The target was a sugar phosphate isomerase/epimerase from the Terrabacteria group, possibly a single domain of the protein. Its binding site consisted mostly of loops, with a few helical residues, and the binder was a minibinder of 65 residues.

Target sequence: MDLCLYTDSVASLSLDEALDFAVSIGASAVEIAAGGQSSAPHMRVFELLEDPRRRAEFVDKLSERGLRLAAVNCSAWPMHPREGERHVEIIRAAIRLAGALGVDKIVTMSGCPGESAQARAIHWITFPWPEDRYAILGEQWDRAFAVWHDLAEYAVQHGVTRIALELHPLQLVYNVPTLQRMRTEIGPVIGANVDPSHMFWQQMDPVRVVHALGPAIFHVHLKDTEMRADSLALNGVLDATPFADIDRRSWIFRTVGQGHPASFWRSFLGALAEAGYEDVLSIENEDPLQPAQVGAKQAADFITGLNAESVSRGKR

Starting binder: MEEYFQIAKKIFEESGAEFREQMEIFYRELRKRGFTEFNMKESLLLYADFYHELKDEAEKEKKER

The two are predicted to dock like this:
């Protein structure tokens, strides 16, 4: 499993600086955002689509450093009641660009509709009462199937054979059953981006998730979560406290190895190897407690050591 | 990016606020100035990155005096 940097982890750097940094931490691949929820600091998707010379220059920057583009990221809100059409267009543009760059994988999110076409915001239904929410949830899935049938067909037409949906809160696809539902309806082009940081606070076991998904795992984001036992015991996991209010939150995102011990990460990497996952381990570092480059370097060093152990055991 | 850093530096040196409040001040200041490139989560993480660099430099200067 090759080390990869999701370059949004170092959003303050230029593209050239981010690529040099990726090499300096031992990455052989990068994941780069084209848009959606990301400001896309390292890629101008429409400029690259419009100009073959700019695409060639972009490719040369990677190849000169021995870096491959493992995926184009476009985590977006394709069913948002107000913004959904714009986000669908950005996902389609990311698909076209991935195809033009010879990248067969995009990383994205399933999205979540509102309660109706007139809603202002998404409506994530995760509680089975009142009963009228079941009808809304059914309509949400019907719309999701229509949107993702079209996007999956478009992806295949452009040589994008893997759509990695992140198992993420506020999305219709947020766990094993919801991913399996989407994959069953749409087909094998749909798979998962496994990010354990979204699982820890929901009391999901990322090791069991990996075993349950098996060959449906297309991508991995490496991000940790610090669980705060006293606050969790009192307030639970449903935490609307602003991300900036670090002291009051029940959980915060951390650098890999700084939320959970090496024993967890060793088991997680072992489970990926047992599931037959051979693609990248993509660092998505979003730790507010240290400099971005420091955290990404620490994550890389931590995982490189553990990944070397996993590969050695797999060869035995 | 230099403009973002100078805004962050001013907040770090002059606000007198705690770190978590400084992150929110930074986001609001960007919006007030029409800097809409970064969303809220991105802006908070960008400030955190600058804050830790500025804090480390301030601590080094104290030790050298």
């Amino acid at each position: 499993m090759d080390l990869c940097l999701y370059t949004d982890s170092v959003a303050s750097l230029s593209l050239d600086e981010a690529l040099d940094f990726a090499v300096s931490i031992g990455a052989s691949a990068v994941e780069i955002a084209a848009g959606g929820q990301s400001s896309a600091p390292h890629m101008r998707v429409f400029e690259l689509l419009e100009d073959p010379r700019r695409r060639a220059e972009f490719v040369d920057k990677l190849s000169e450093r021995g870096l491959r583009l493992a995926a184009v990221n476009c985590s977006a809100w394709p069913m948002h009641p107000r913004e959904g059409e714009r986000h669908v267009e950005i996902i389609r543009a990311a698909i076209r660009l991935a195809g033009a760059l010879g990248v067969d994988k995009i990383v994205t999110m399933s999205g979540c509709p509102g309660e109706s076409a007139q809603a202002r915001a998404i409506h994530w239904i995760t509680f089975p009462w009142p009963e009228d929410r079941y009808a809304i949830l059914g309509e949400q899935w019907d719309r999701a199937f229509a949107v993702w049938h079209d996007l999956a067909e478009y992806a295949v037409q452009h040589g994008v054979t893997r759509i990695a949906l992140e198992l993420h809160p506020l999305q219709l696809v947020y766990n094993v059953p919801t991913l399996q539902r989407m994959r069953t309806e749409i087909g094998p082009v749909i798979g998962a981006n496994v990010d354990p940081s979204h699982m820890f606070w929901q009391q999901m076991d990322p090791v069991r998730v990996v075993h349950a998904l098996g060959p449906a795992i297309f991508h991995v984001h490496l991000k940790d979560t610090e669980m705060r036992a006293d606050s969790l015991a009192l307030n639970g996991v449903l935490d609307a406290t602003p991300f900036a209010d670090i002291d009051r939150r029940s959980w915060i995102f951390r650098t890999v190895g700084q939320g959970h011990p090496a024993s967890f990460w060793r088991s997680f990497l072992g489970a990926l190897a047992e599931a037959g996952y051979e693609d990248v381990l993509s660092i998505e570092n979003e730790d507010p407690l240290q400099p971005a480059q420091v955290g990404a370097k620490q994550a890389a060093d931590f995982i490189t050591g553990l990944n070397a152990e996993s590969v050695s055991r797999g060869k035995r | 990016m230099e403009e973002y850093f100078q805004i962050a530096k001013k907040i770090f040196e002059e606000s007198g606020a705690e770190f978590r409040e400084q992150m929110e001040i930074f986001y609001r200041e960007l919006r007030k100035r029409g800097f809409t490139e970064f969303n809220m989560k991105e802006s908070l993480l960008l400030y955190a990155d600058f804050y830790h660099e500025l804090k480390d430099e301030a601590e080094k200067e104290k030790k050298e005096r």

Nothing was tested in the lab: all structures and effects on binding were computed. Each variant was built on and compared with the template, the best design up to that point.

Phe19Met changed a residue in the binder's second helix that rested against target Ile246. Predicted binding was unchanged, and the template kept Phe19. Methionine only grazed target Ile246 and Pro288, which suggested that the ring's packing contributed little.

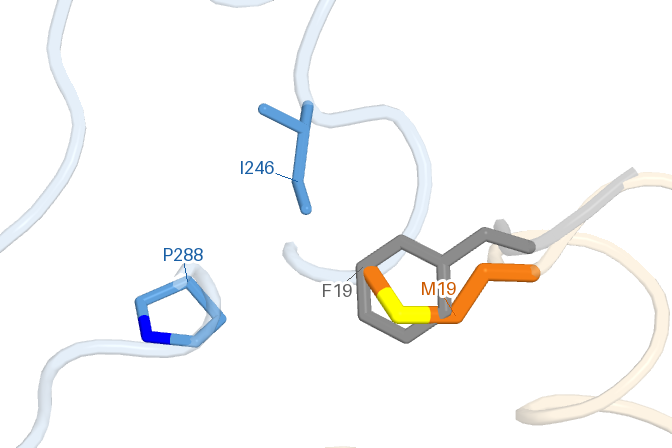
Phe19Met near target Ile246 and Pro288, with the old side chain gray, the new one orange and target residues blue. These views use one predicted model apiece and draw its polar contacts as dashes; a bond that most other predictions lack is treated as absent in the text.

Leu45Arg/His52Phe altered the binder's third helix. Leu45 lay against target Glu286 and Pro288, while His52 touched target Leu289, Gln290 and Pro291 and hydrogen-bonded to the backbone from Pro288 to Gln290. The variant ranked far worse and was dropped. It could not be placed reliably on the target. Burying a charge at position 45 or losing the histidine's hydrogen bonds could each have been responsible.

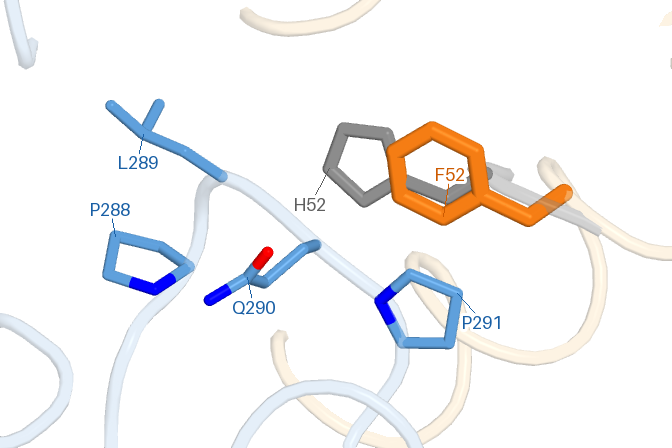
His52Phe with target Pro288, Leu289, Gln290 and Pro291.

In the second helix, Arg20Ser replaced a side chain that leaned on target Asp245 and formed a salt bridge with Asp247. The change was predicted to be advantageous and entered the template. Serine hydrogen-bonded to the backbone of target Ala244, although packing was lost between binder Leu46 and target Ser12, and between binder Asp49 and target Ala292. A short polar side chain probably suited the close approach to this loop.

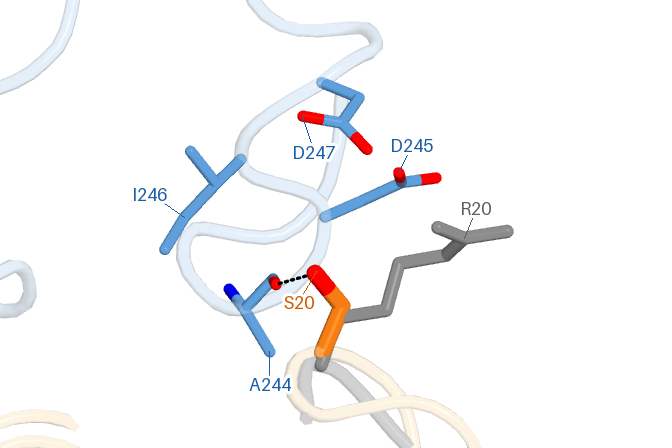
Arg20Ser beside the target loop from Ala244 to Asp247.

Asp56Glu lengthened an acidic residue in the third helix that had no lasting contact with the target. It was predicted to be tolerated, and the template stayed as it was. Glutamate found no partner either, consistent with a position outside the interface.

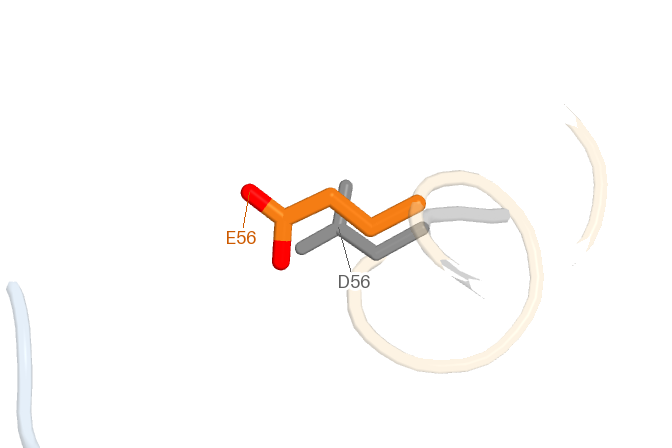
Asp56Glu, with no target residue near enough to be drawn.

Met1Leu/Glu42Ser came next. Binder Met1 touched target Ser12. Binder Glu42 lay against target Ser38 and Ser39 and hydrogen-bonded to the side chain and backbone of Ser39, while sitting near the like charge of target Asp8. Predicted binding was reduced, and neither change was kept. No dependable binding mode emerged. Serine may have been too short to preserve the hydrogen bonds, but its effect could not be separated from that of Met1Leu.

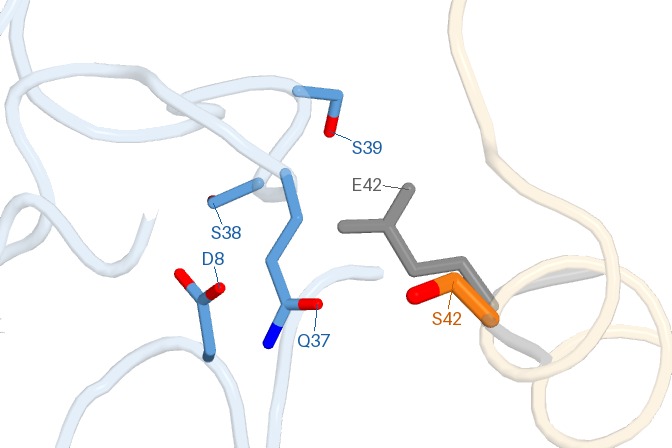
Glu42Ser with target Asp8, Gln37, Ser38 and Ser39.

Lys41Arg exchanged one basic residue for another in the third helix, where lysine formed a salt bridge with target Glu286 close to the positive charge of target Lys223. The variant ranked level with the template and was not adopted. Arginine retained the bridge and reached target Phe243 and Phe253, but this extra packing apparently added little.

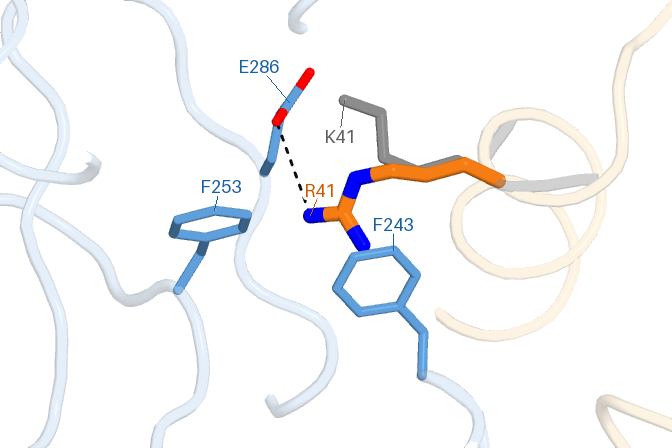
Lys41Arg among target Phe243, Phe253 and Glu286.

Lys41Gln removed the charge from the same position, between the attraction of target Glu286 and the repulsion of Lys223. Predicted binding was again unchanged, so Lys41 stayed. Glutamine gave up the salt bridge and touched target Phe243. The bridge seemed dispensable, perhaps because the nearby repulsion offset it.

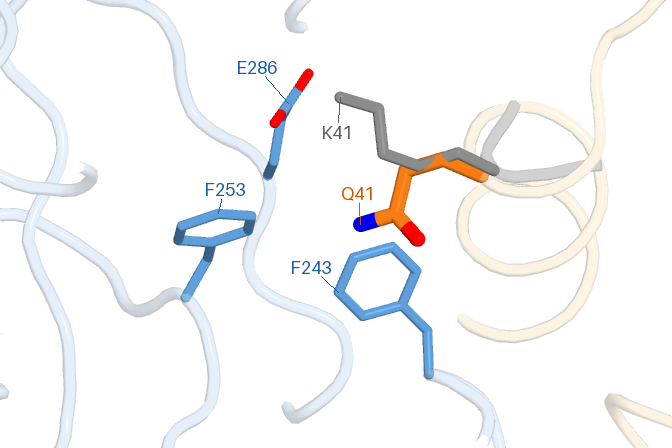
Lys41Gln among target Phe243, Phe253 and Glu286.

Leu44Tyr/Asp56Glu combined a change at binder Leu44, which sat against target Phe243 and Ala244, with one at Asp56, which still lacked a steady partner. The pair was computed to be favorable, and both changes were carried forward. Tyrosine met the same target residues as leucine, while Glu56 remained unengaged. Because Asp56Glu alone had made no difference, the gain probably came from Tyr44, whose broad ring may have covered this loop more fully.

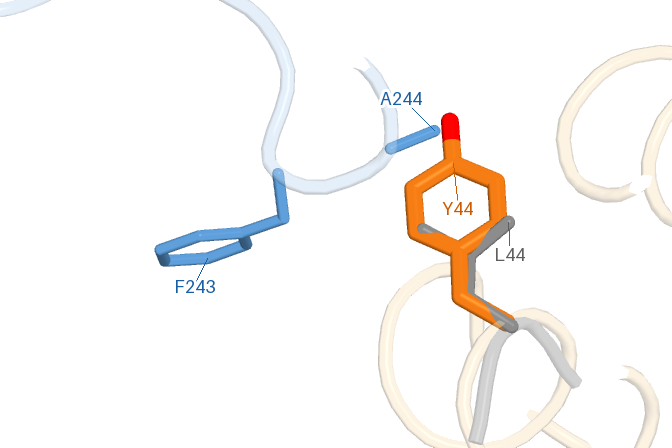
Leu44Tyr against target Phe243 and Ala244.

His52Met put a flexible, nonpolar side chain in place of the histidine, which in this template hydrogen-bonded to the backbone of target Pro288 and Gln290 and lay along Leu289 to Pro291. The change was predicted to be severely damaging and was discarded. The binder's position on the target became uncertain. Methionine cannot reproduce the hydrogen bonding of an imidazole ring, so those backbone bonds likely anchored this end of the helix.

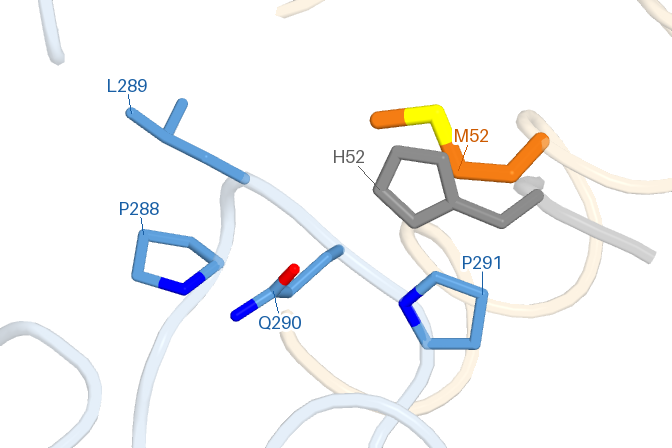
His52Met beside the target loop from Pro288 to Pro291.

Glu53Lys reversed the charge of the next binder residue, which made no consistent contact with the target. Predicted binding was improved, and this variant became the template. Lysine reached target Pro291, though the benefit may have come from removing the glutamate rather than from that contact.

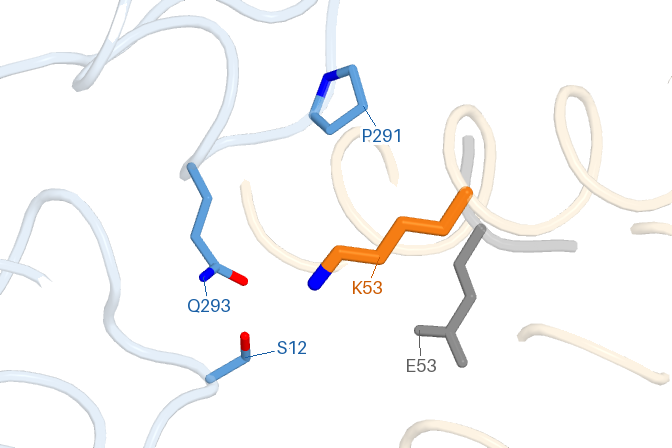
Glu53Lys with target Ser12, Pro291 and Gln293.

Ser20Leu replaced the binder serine that hydrogen-bonded to the backbone of target Ala244. It ranked far lower, and Ser20 was retained. Leucine settled against target Ile246 and Asp247, while binder Phe19 and Met23 both lost touch with Ile246. A branched, nonpolar side chain could not make the hydrogen bond and may have displaced the second helix in a way that the flexible arginine had not.

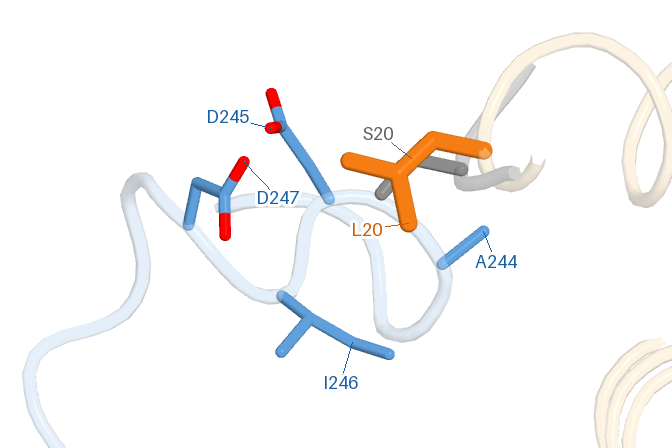
Ser20Leu with target Ala244, Asp245, Ile246 and Asp247.

His52Tyr introduced a larger ring where histidine rested on target Leu289 to Pro291 and bonded to the backbone from Pro288 to Gln290. This was computed to be unfavorable, so the template kept His52. Tyrosine preserved the packing but not the hydrogen bonds. Binder Glu42 also lost its packing against target Ser39, as did binder Lys53 against target Pro291. An aromatic ring was apparently insufficient without histidine's well-placed nitrogens.

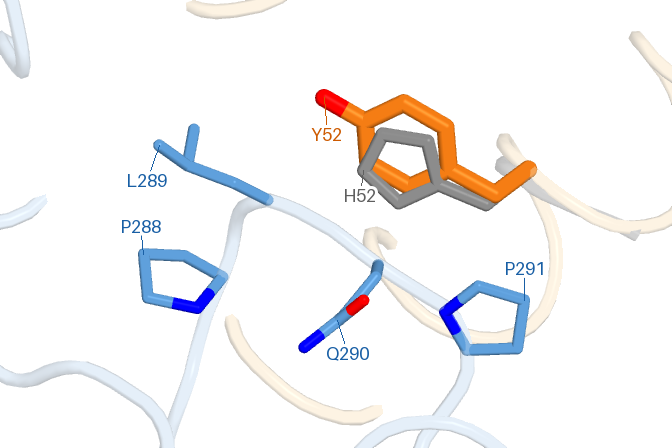
His52Tyr alongside target Pro288, Leu289, Gln290 and Pro291.

Ala48Ile enlarged a small residue of the third helix that touched target Pro288. Predicted binding was sharply reduced, and the change was left out. Isoleucine still met Pro288, but contacts shifted elsewhere. Binder Glu37 and Asn39 gained backbone hydrogen bonds to target Ser39, and binder Lys41 pressed against target Glu286. Meanwhile, binder Ser20 lost its bond to target Ala244, and binder Phe38 and Glu42 lost packing against target Ser39 and Ser38, respectively. The added bulk probably forced the binder to sit differently.

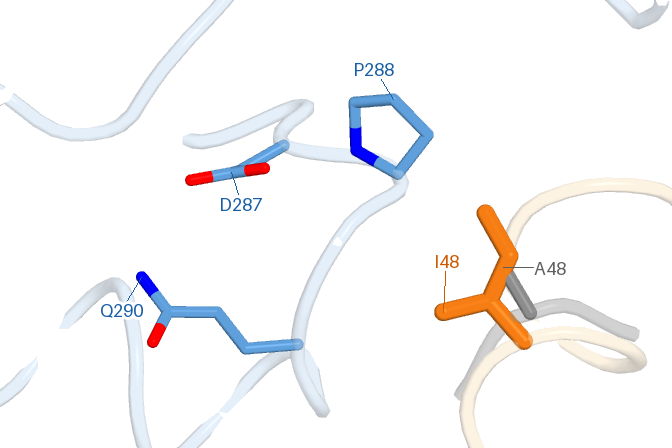
Ala48Ile near target Asp287, Pro288 and Gln290.

Asn39Tyr changed the binder loop before the third helix, where asparagine hydrogen-bonded to the backbone of target Gln37. The variant ranked higher and took over as the template. Tyrosine lay across target Gln37, Ser38 and Ser39. Binder Phe35 now met target Ser39, and binder Phe38 moved from that serine to target Trp77 and His80. Binder Glu42 was no longer close to target Asp8, and binder Met23 lost contact with target Ile246. Broader aromatic packing by the loop, perhaps with less charge repulsion, likely outweighed the losses.

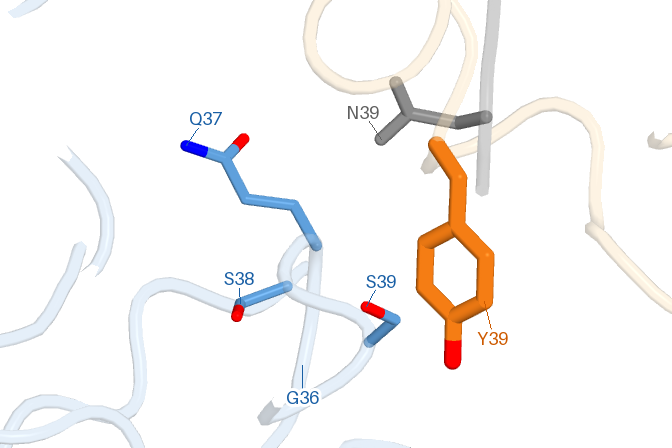
Asn39Tyr with target Gly36, Gln37, Ser38 and Ser39.

Asp49Val replaced a third-helix aspartate that hydrogen-bonded to target Ser12 and to the backbone of Ala292, a residue it also rested against. The change was computed to be highly unfavorable and was not kept. The modelled complex was too uncertain for new contacts to be assigned. Valine's side chain cannot accept hydrogen bonds, so the loss of a polar anchor was the likely cause.

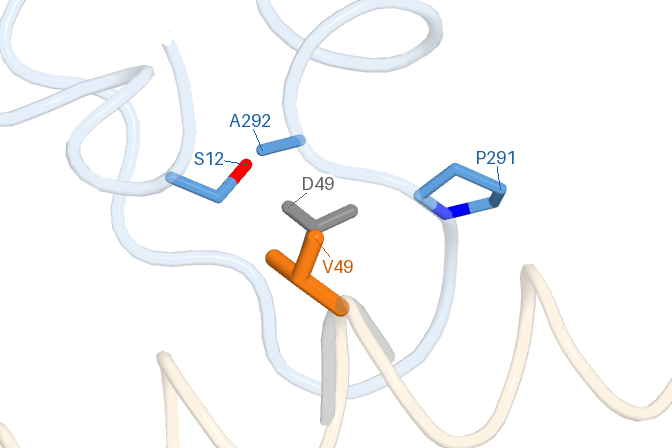
Asp49Val laid onto the template's pose, with target Ser12, Pro291 and Ala292.

In Lys41Glu/Leu46His, the original binder lysine touched target Phe243 and paired with Glu286 near Lys223, while the leucine contacted target Ser12. The combination ranked worse and was set aside. Glu41 still met Phe243 but placed a negative charge beside Glu286, and His46 lay against target Ala11 and Ser12. Binder Glu37 gained a salt bridge to target Arg82, whereas binder Phe35 and Leu45 parted from target Ser39 and Pro288, respectively. Repulsion from Glu286 was a plausible cause, although neither change was tested alone.

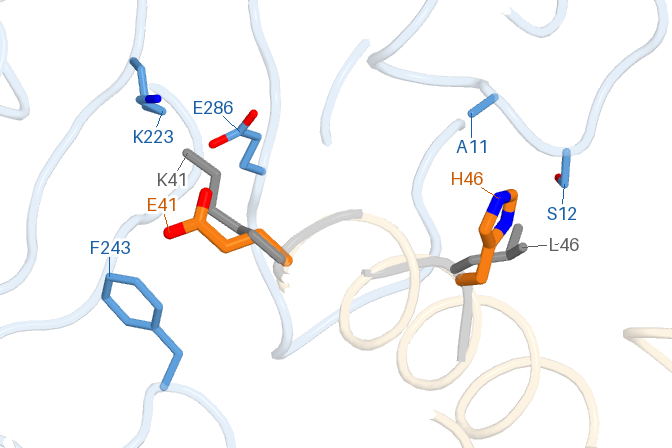
Lys41Glu/Leu46His with target Ala11, Ser12, Lys223, Phe243 and Glu286.

Lys53Ala trimmed a binder lysine that by now only brushed target Ser12 and Gln293. The change was predicted to be tolerated, and Lys53 remained in the template. Alanine made no stable target contact, and binder Glu37 formed a salt bridge with target Arg82. This suggested that the earlier gain at position 53 owed more to losing glutamate than to adding lysine, though the contacts did not reveal why.

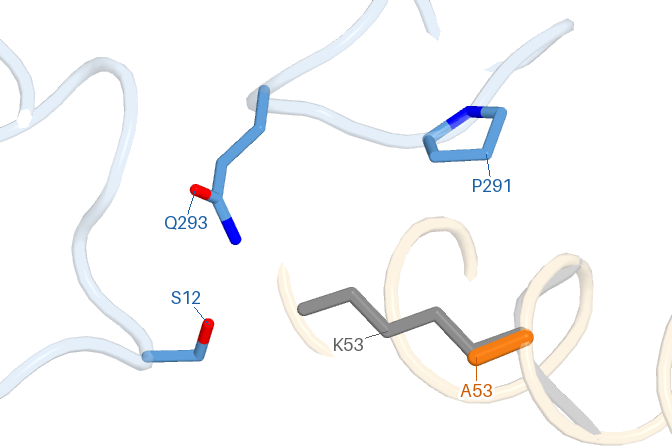
Lys53Ala near target Ser12, Pro291 and Gln293.

The best design overall carried Arg20Ser/Asn39Tyr/Leu44Tyr/Glu53Lys/Asp56Glu. It ranked far better than the starting binder, and its interface was predicted with confidence.

Final binder: MEEYFQIAKKIFEESGAEFSEQMEIFYRELRKRGFTEFYMKESYLLYADFYHKLKEEAEKEKKER

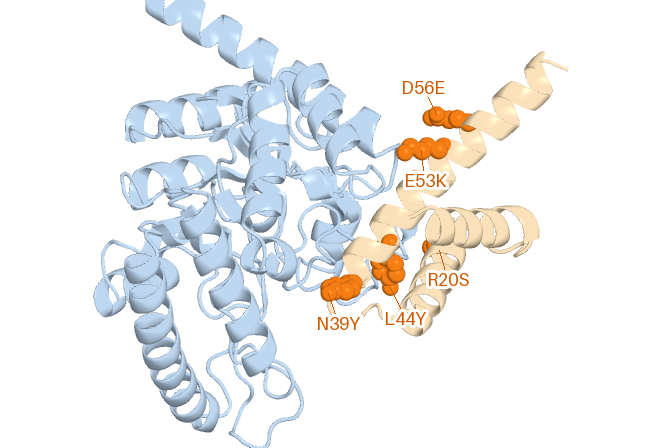
The whole final complex, with the target pale blue, the binder pale orange and side chains that differ from the start as orange spheres.

Taken together, the predictions favored a binder whose third helix offered precise hydrogen bonds to the target's loops. The clearest needs were histidine at binder position 52, facing the target backbone from Pro288 to Gln290, and aspartate at 49, facing target Ser12 and Ala292. Position 48 called for a small residue against target Pro288. Binder Glu42 on target Ser39 and binder Leu45 on target Glu286 and Pro288 also appeared worth keeping, though each was changed only as part of a pair.

Around that core, the predictions preferred tyrosine at binder position 39, over target Gln37 to Ser39, and probably at 44, over target Phe243 and Ala244. Small, polar serine did best at binder position 20, although its hydrogen bond was not evident in the final complex. Other binder positions were more permissive: 19 accepted methionine, 41 arginine or glutamine, 53 lysine or alanine, and 56 either acidic residue. The predictions argued against sacrificing the hydrogen bonds at 49 or 52, placing branched hydrophobic bulk at 20 or 48, and using glutamate at 53 or, less certainly, at 41.